A serine on an exposed helix sits at the centre of this binding site, with an arginine-bearing loop on one side and a largely nonpolar patch of strands on the other. The target is an Hcp1 family type VI secretion system effector from an unclassified Rhizobacter.

Target sequence: MPPSIPSPVAAPGEGAVDVFLAIQSKRSGKIRGEATSVDHKDEIQITSWDWGVTASSALGSTQATARRSYRNLAISKRVDSSTTALLSVLASNDEIKEAKLCMRKAGEGQRDFFKITLYNARVTSVDMACDSTGMLTERATLSFNRVQVEYEIQQASGQRGSGFNFNDEILPV

The starting minibinder has 67 residues: GKKKKLKREVEARLTPEERREFRRFIRFLRRYRKGDQDAFNREFNRLIAKYGLGRVFRVLLEYIRAQ

Computed backbone of the complex, before any changes:
């Protein structure tokens, strides 16, 4: 009997999603992207992202100085109308008052089920790559002083499930 | 200083016309305000049409690192 879970097949339950990023910079306000979704109009369409936090298990002294180590939020997107604004924010070290990344099941009227909101953020890098199909992609990283993560349990009926919220602030060095 | 030296190294690899155009664009990026995004995109697209996306992006990032 063949295996029921072939390695190259995408995991079940990970159907199409839309990912949007809304950025409010201190100096120039909303950065416009090319998203056309009604609830996310002119936001930045994101093709992938990664983020993480680790607890320090190594102490530099005998004190209990362990802290959370938050990774910058890394996003990938196609080069679009937001690219120059992101470069400008990087070049001027402009503050982003709020950057909100939202995930939604693909489809009209679907609700956001996952959000990461960064506060007092900055663009720390912008990189560009051309993939094997010749498509230009852009990868940017954002640092932040405070982060909020929100998740809503997805129910088959489409009803709102229970919500979860995480919020933390990175202490000054 | 060190940033001035890095800027000179970037510009040594550029023609005089390229230096003029990229310097101008970098100044715009550093001074942008609400409402400037469309003007930046028009100039970005003009540079891409003239020099190619890869060269434009590489040169801009090199200038930014030299700031």
């Amino acid at each position: 009997m063949p295996p029921s879970i072939p390695s190259p097949v995408a995991a079940p339950g990970e159907g199409a999603v839309d990912v949007f990023l809304a950025i409010q910079s201190k100096r120039s306000g909303k950065i416009r992207g090319e998203a056309t979704s009604v609830d996310h109009k002119d936001e930045i369409q994101i093709t992938s992202w990664d983020w993480g936090v680790t607890a320090s298990s190594a102490l530099g002294s005998t004190q209990a100085t362990a802290r959370r180590s938050y990774r910058n939020l890394a996003i990938s997107k196609r080069v679009d109308s937001s690219t120059t604004a992101l470069l400008s924010v990087l070049a001027s070290n402009d503050e982003i008052k709020e950057a909100k990344l939202c995930m939604r099941k693909a489809g009209e009227g679907q609700r956001d089920f996952f959000k990461i909101t960064l506060y007092n953020a900055r663009v720390t890098s912008v990189d560009m790559a051309c993939d094997s199909t010749g498509m230009l992609t852009e990868r940017a990283t954002l640092s932040f002083n405070r982060v909020q993560v929100e998740y809503e349990i997805q129910q088959a009926s489409g009803q709102r499930g229970s919500g979860f919220n995480f919020n933390d602030e990175i202490l000054p060095v | 200083g060190k940033k001035k030296k890095l800027k000179r190294e970037v510009e040594a690899r550029l023609t005089p016309e390229e230096r003029r155009e990229f310097r101008r664009f970098i100044r715009f990026l550093r001074r942008y305000r609400k409402g400037d995004q469309d003007a930046f995109n028009r100039e970005f697209n003009r540079l891409i049409a003239k020099y190619g996306l890869g060269r434009v992006f590489r040169v801009l990032l090199e200038y930014i690192r030299a700031q």

Every structure and binding effect here is a computer prediction, not a measurement.

## Leu29 and Arg33

Binder Leu29 rests against that serine, Ser88, and hydrogen-bonds to it through the backbone, while Arg33 grazes target Arg27 and Ser28. What follows from Leu29 to Glu with Arg33 to Lys? The pair is predicted to be very damaging, leaving no reliable pose. Burying a carboxylate is the likelier culprit, though neither substitution is tested alone.

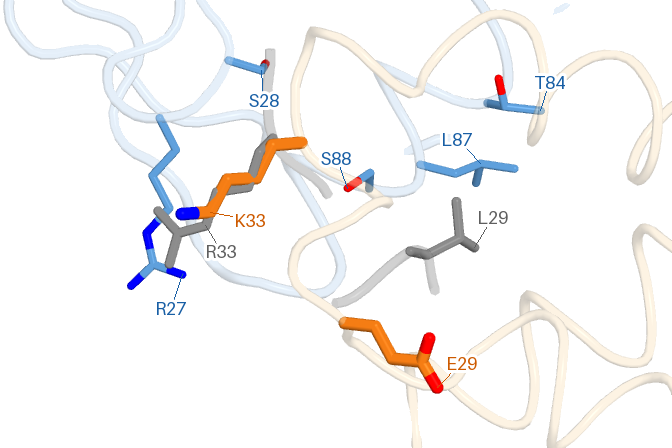
Leu29 to Glu and Arg33 to Lys on the earlier pose, with old side chains gray, new ones orange and target residues, including Ser28 and Ser88, blue. Only one of the repeated predictions is pictured each time, with dashes for its possible hydrogen bonds; only those that persist from model to model count as bonds in the text.

## Branching at position 29

Can the gentler Leu29 to Ile preserve the fit against target Ser88? It ranks lower and cannot be placed confidently. Isoleucine is similarly hydrophobic but branches nearer the backbone, so shape probably matters.

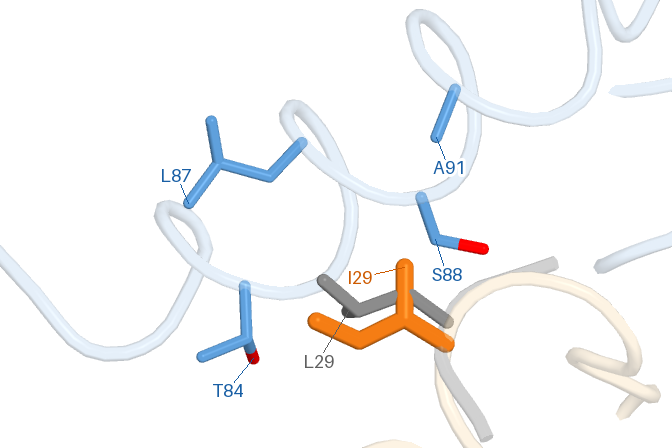
Leu29 to Ile beside target Leu87 and Ser88.

## A charge in helix 4

Binder Leu60 has no lasting target contact, so what does Leu60 to Lys do? Predicted binding diminishes sharply, and the pose becomes uncertain. Contacts do not explain this, though a charge might disturb the binder's own packing.

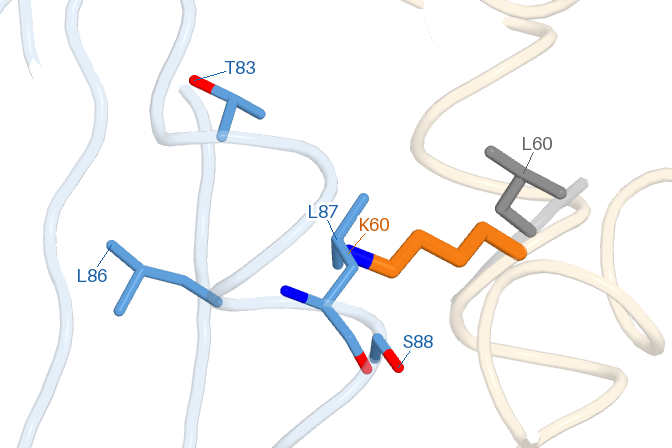
Leu60 to Lys on the earlier pose, near target Leu87.

## Trimming Ile64

Binder Ile64 leans on target Leu90 and Ala91. Does Ile64 to Val matter? It is predicted to be tolerated, without gain, and is not kept. Valine still reaches both partners, which may suffice, although binder Phe57 loses some contacts.

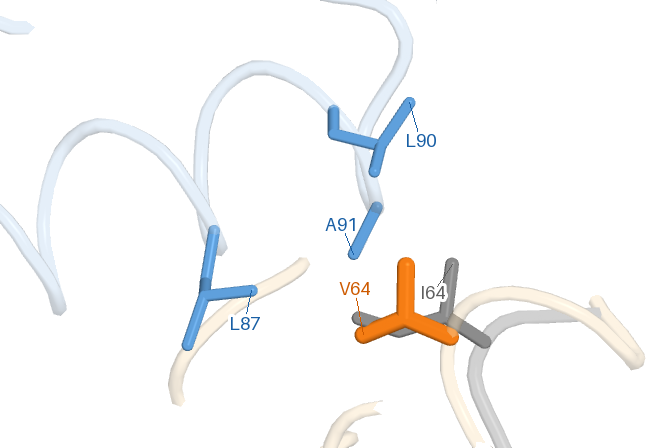
Ile64 to Val beside target Leu90 and Ala91.

## Phe40 and Leu53

In binder helix 3, Phe40 touches target Thr84; in helix 4, Leu53 touches target Met128 and Leu136. How does Phe40 to Met with Leu53 to Glu fare? The design ranks far higher and becomes the current lead.

Met40 spans target Thr84, Ala85 and Ser88, while Glu53 keeps only Leu136. Binder Phe57 shifts from target Leu87, Val126 and Asp127 toward Val79, Thr83 and Leu136. Flexible methionine may follow the helix better than a rigid ring, but either substitution could be responsible.

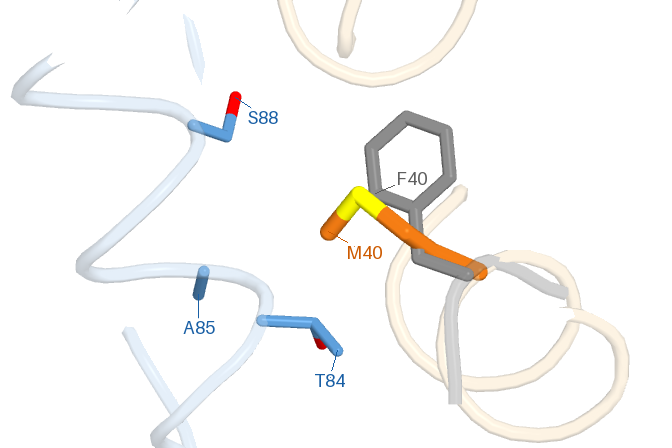
Phe40 to Met beside target Thr84, Ala85 and Ser88.

## Asn41, Phe57 and Gln67

Binder Asn41 hydrogen-bonds to target Thr84 and the Ser81 backbone, Phe57 covers target Val79, Thr83, Met128 and Leu136, and Gln67 has no steady partner. What about Asn41 to Ile, Phe57 to Leu and Gln67 to Leu? Together they rank lower. Leu67 reaches target Ala91, but Ile41 forfeits both hydrogen bonds and Leu57 keeps only Met128 and Leu136. These losses plausibly outweigh the gain.

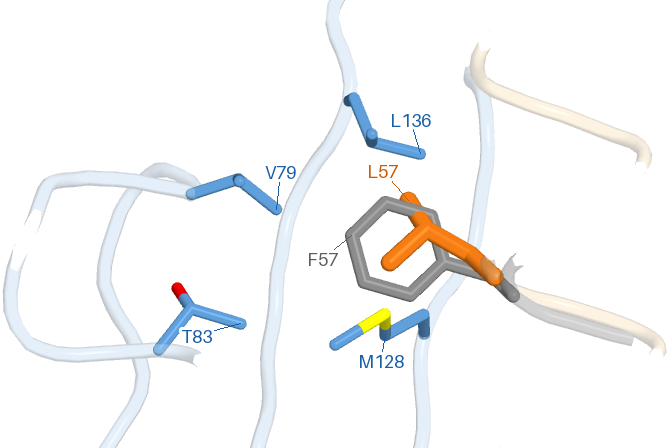
Phe57 to Leu among target Val79, Thr83, Met128 and Leu136.

## Polar swaps in helix 3

Binder Asp38 forms a salt bridge with target Arg32, a turn from Asn41's bonds to Ser81 and Thr84. How do Asp38 to Glu and Asn41 to Ser compare? They are predicted to diminish binding. Ser41 keeps the hydrogen bonds but loses packing against Ser81, and Glu38 loses the bridge, suggesting that length matters alongside chemistry.

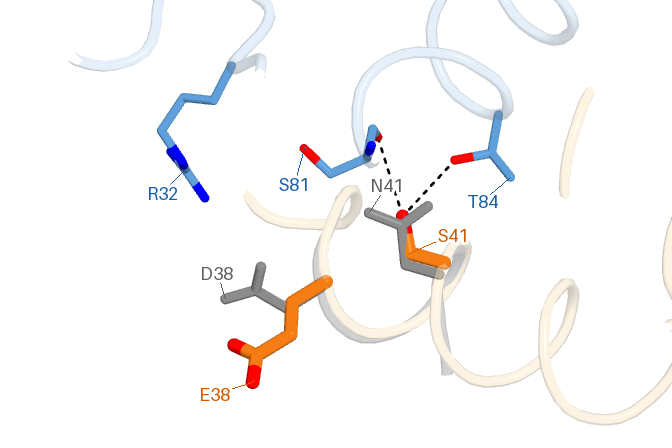
Asp38 to Glu and Asn41 to Ser near target Arg32, Ser81 and Thr84.

## Two tyrosines

Binder Leu29 meets target Ser88, and Ile64 meets Leu90 and Ala91. What happens with Leu29 to Tyr and Ile64 to Tyr? The design ranks far lower, with no dependable pose. The rings may be too bulky to lie against the target helix.

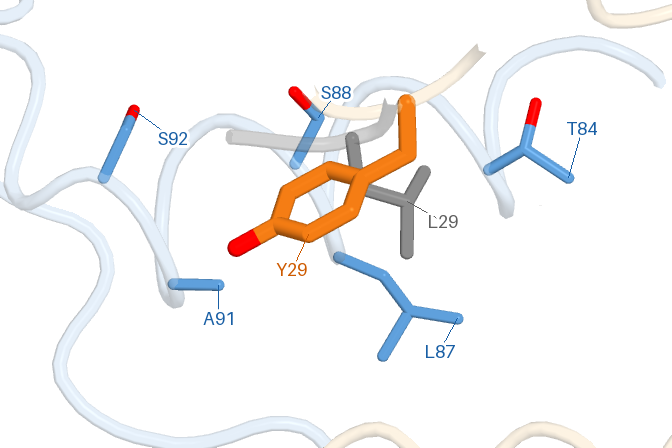
Leu29 to Tyr near target Ser88 and Ala91.

## The loop at Tyr32

Binder Tyr32 lies against target Ser28, Ala85 and Ser88. What does Tyr32 to Gly bring? It is predicted to boost binding greatly and joins the current lead.

Gly32 only skims target Arg27, Ser28 and Ser88, and binder Lys34 stops packing against Ser28, so the gain does not come from added packing. Glycine may let the loop bend more comfortably; in this design, the backbone of Lys34 hydrogen-bonds to that of target Arg27.

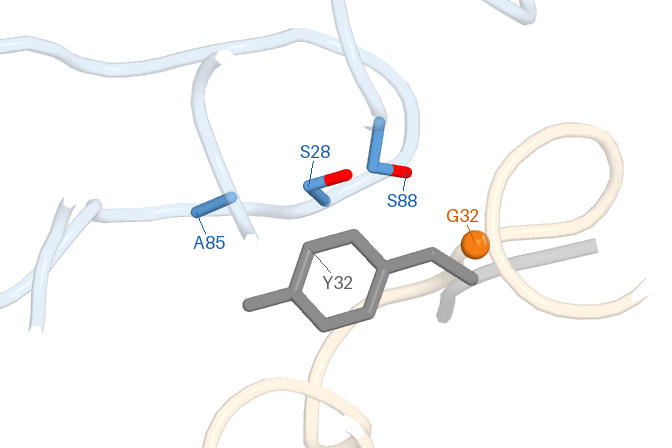
Tyr32 to Gly beside target Ser28, Ala85 and Ser88.

## Two asparagines

Binder Asn41 bonds to target Ser81 and Thr84, whereas Asn45 lacks a regular partner. How does Asn41 to Ile with Asn45 to Arg do? It is predicted to be strongly damaging. Arg45 gains a salt bridge to target Glu34, but Ile41 loses the hydrogen bonds and binder Met40 leaves target Thr84. The bridge apparently cannot compensate.

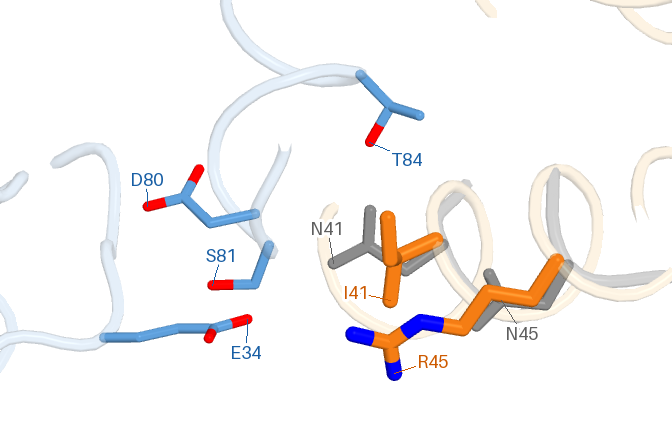
Asn41 to Ile and Asn45 to Arg near target Glu34, Ser81 and Thr84.

## Arg33 and Leu60

Binder Arg33 merely brushes target Arg27 and Ser28, as Leu60 does target Leu87. Do Arg33 to Tyr and Leu60 to Met register? The design ranks far lower. Tyr33 finds no partner and Met60 stays marginal. Binder Lys34 loses its bond to target Arg27, and Phe44 leaves target Thr83, so the harm may be indirect.

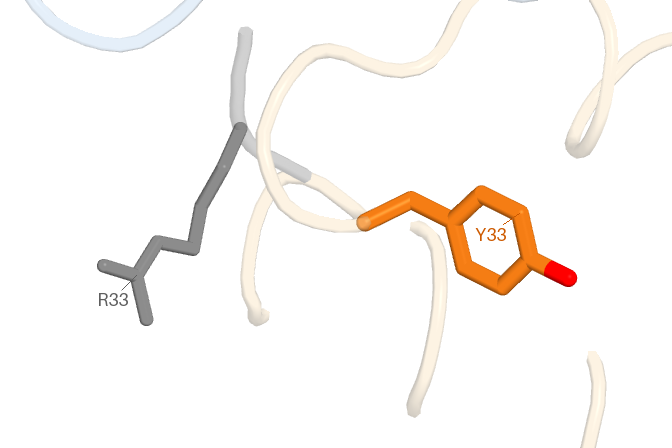
Arg33 to Tyr, with the old binder laid onto the new pose and no target residue near enough to draw.

## Gln37, Phe57 and Gln67

Binder Gln37 hydrogen-bonds to the backbones of target Arg32 and Ser81, Phe57 covers the patch around Met128, and Gln67 grazes Ala91. What comes of Gln37 to Arg, Phe57 to Leu and Gln67 to Ile? Predicted binding falls steeply, and no trustworthy pose emerges. Arginine may fit poorly beside the positive target Arg32, though the other substitutions could contribute.

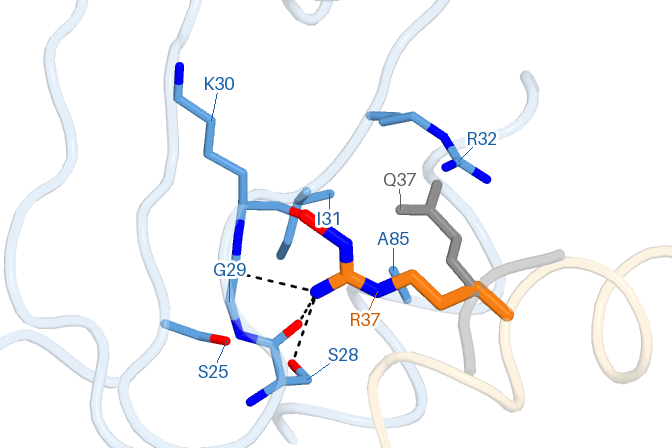
Gln37 to Arg near target Lys30, Arg32 and Ala85.

## Lys34, Gln37 and Phe44

Binder Lys34 and Gln37 bond to the target's backbone, while Phe44 covers target Thr83 and Thr84. What about Lys34 to Gly, Gln37 to Asp and Phe44 to Met? This trio ranks far lower. The hydrogen bonds vanish, and Met44 retains only Thr84. Aspartate, shorter and lacking glutamine's amide donor, probably accounts for part of the loss.

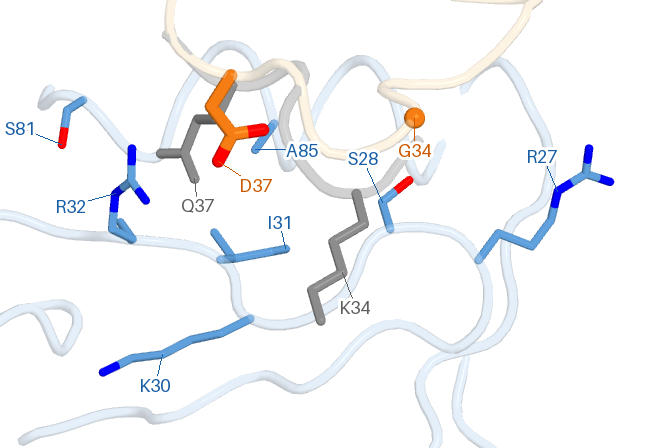
Gln37 to Asp and Lys34 to Gly near target Arg27, Arg32 and Ser81.

## Helix 4 and the tail

Binder Gly54 has no stable contact, while Leu60 and Gln67 skim target Leu87 and Ala91 respectively. How do Gly54 to Glu, Leu60 to Thr and Gln67 to Leu fare? The combination is predicted to be advantageous and becomes the current lead.

Glu54 rests on target Met128 and Leu67 on Ala91, while Thr60 remains peripheral. Binder Phe57 trades target Thr83 for Leu87, Val126 and Glu138. Broader packing may explain the gain, though no single substitution can claim it.

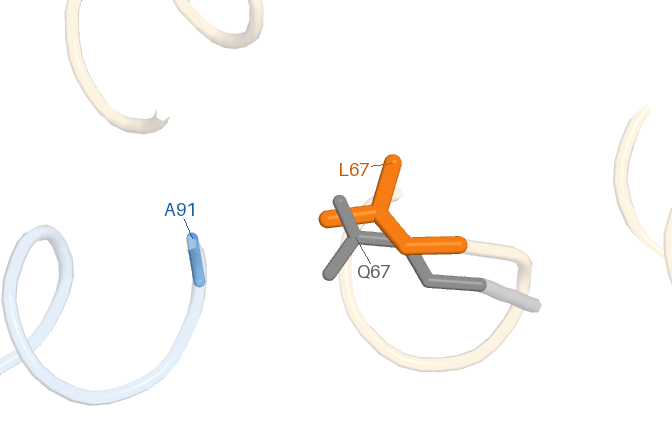
Gln67 to Leu beside target Ala91.

## An amide at position 53

Binder Glu53 touches target Leu136. Does removing its charge with Glu53 to Gln matter? The ranking hardly moves, and Glu53 stays. Glutamine makes the same contact, suggesting that the charge contributes little.

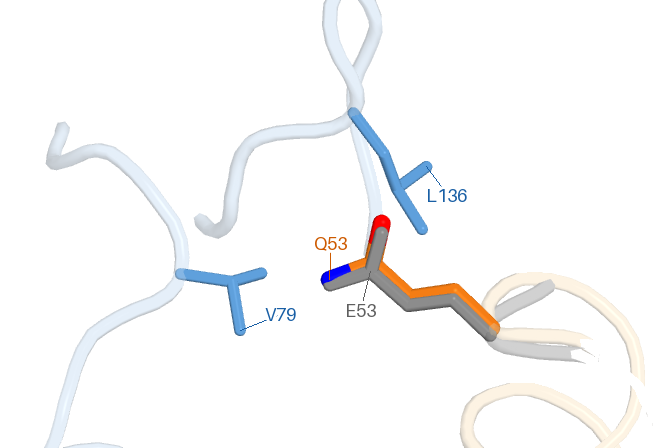
Glu53 to Gln near target Val79 and Leu136.

## Shortening Arg30

Binder Arg30 leans on target Ala91. What does Arg30 to Ser change? It is predicted to be tolerated, ranking about level, and is not adopted. Serine only brushes target Arg27, Ala91 and Ser92, so arginine's packing seems dispensable.

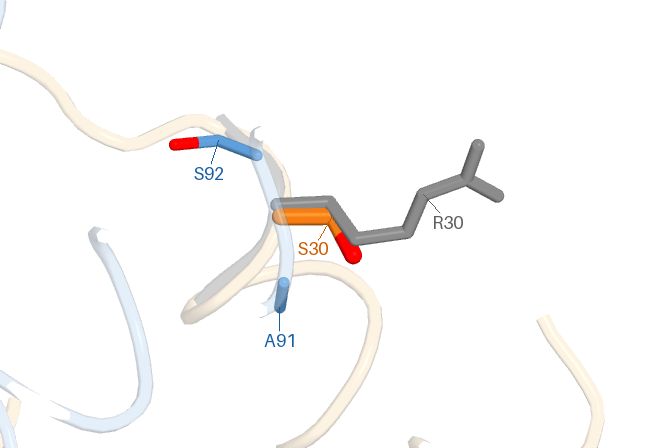
Arg30 to Ser near target Ala91 and Ser92.

## Two arginines

Binder Leu29 and Met40 both meet target Ser88, and Met40 also touches Thr84. Can Leu29 to Arg and Met40 to Arg serve here? They are predicted to be severely damaging, leaving the pose unresolved. Long, charged side chains probably suit this close-packed centre poorly.

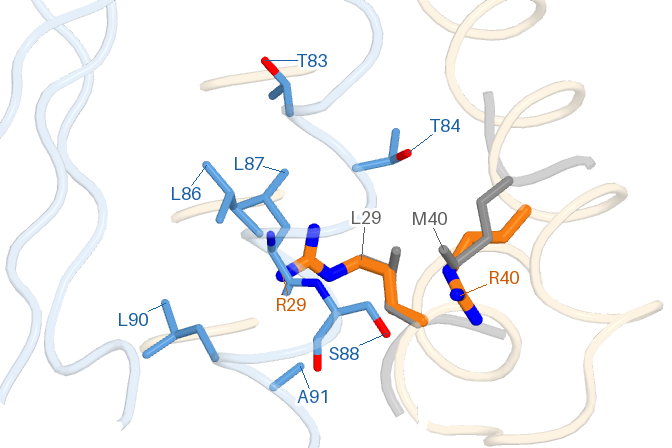
Leu29 to Arg and Met40 to Arg on the earlier pose, near target Thr84 and Ser88.

## What the target favors

The best design, ranking far above the start, combines Tyr32 to Gly, Phe40 to Met, Leu53 to Glu, Gly54 to Glu, Leu60 to Thr and Gln67 to Leu: GKKKKLKREVEARLTPEERREFRRFIRFLRRGRKGDQDAMNREFNRLIAKYGEERVFRVTLEYIRAL

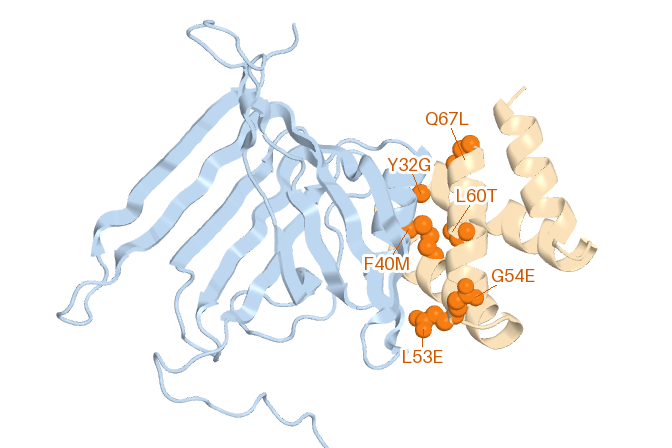
The final complex, with the target pale blue, the binder pale orange and substituted side chains as orange spheres.

The predictions favor well-fitted nonpolar side chains along the target helix bearing Ser88: binder Leu29, Met40, Phe44 and either Ile or Val at 64, with Leu67 at the edge. Binder Phe57 and Leu61 cover the neighboring strands. Against the target's loops, they favor the amides of binder Gln37 and Asn41, the short acid Asp38, and glycine at 32 near Lys34's backbone bond. Binder positions 30 and 53 allow some variation.

They disfavor replacing Leu29, even with isoleucine, and placing lysine at 60. Designs that disturb the polar contacts of binder residues 34, 37, 38 or 41 also rank lower, although that evidence comes entirely from combined substitutions.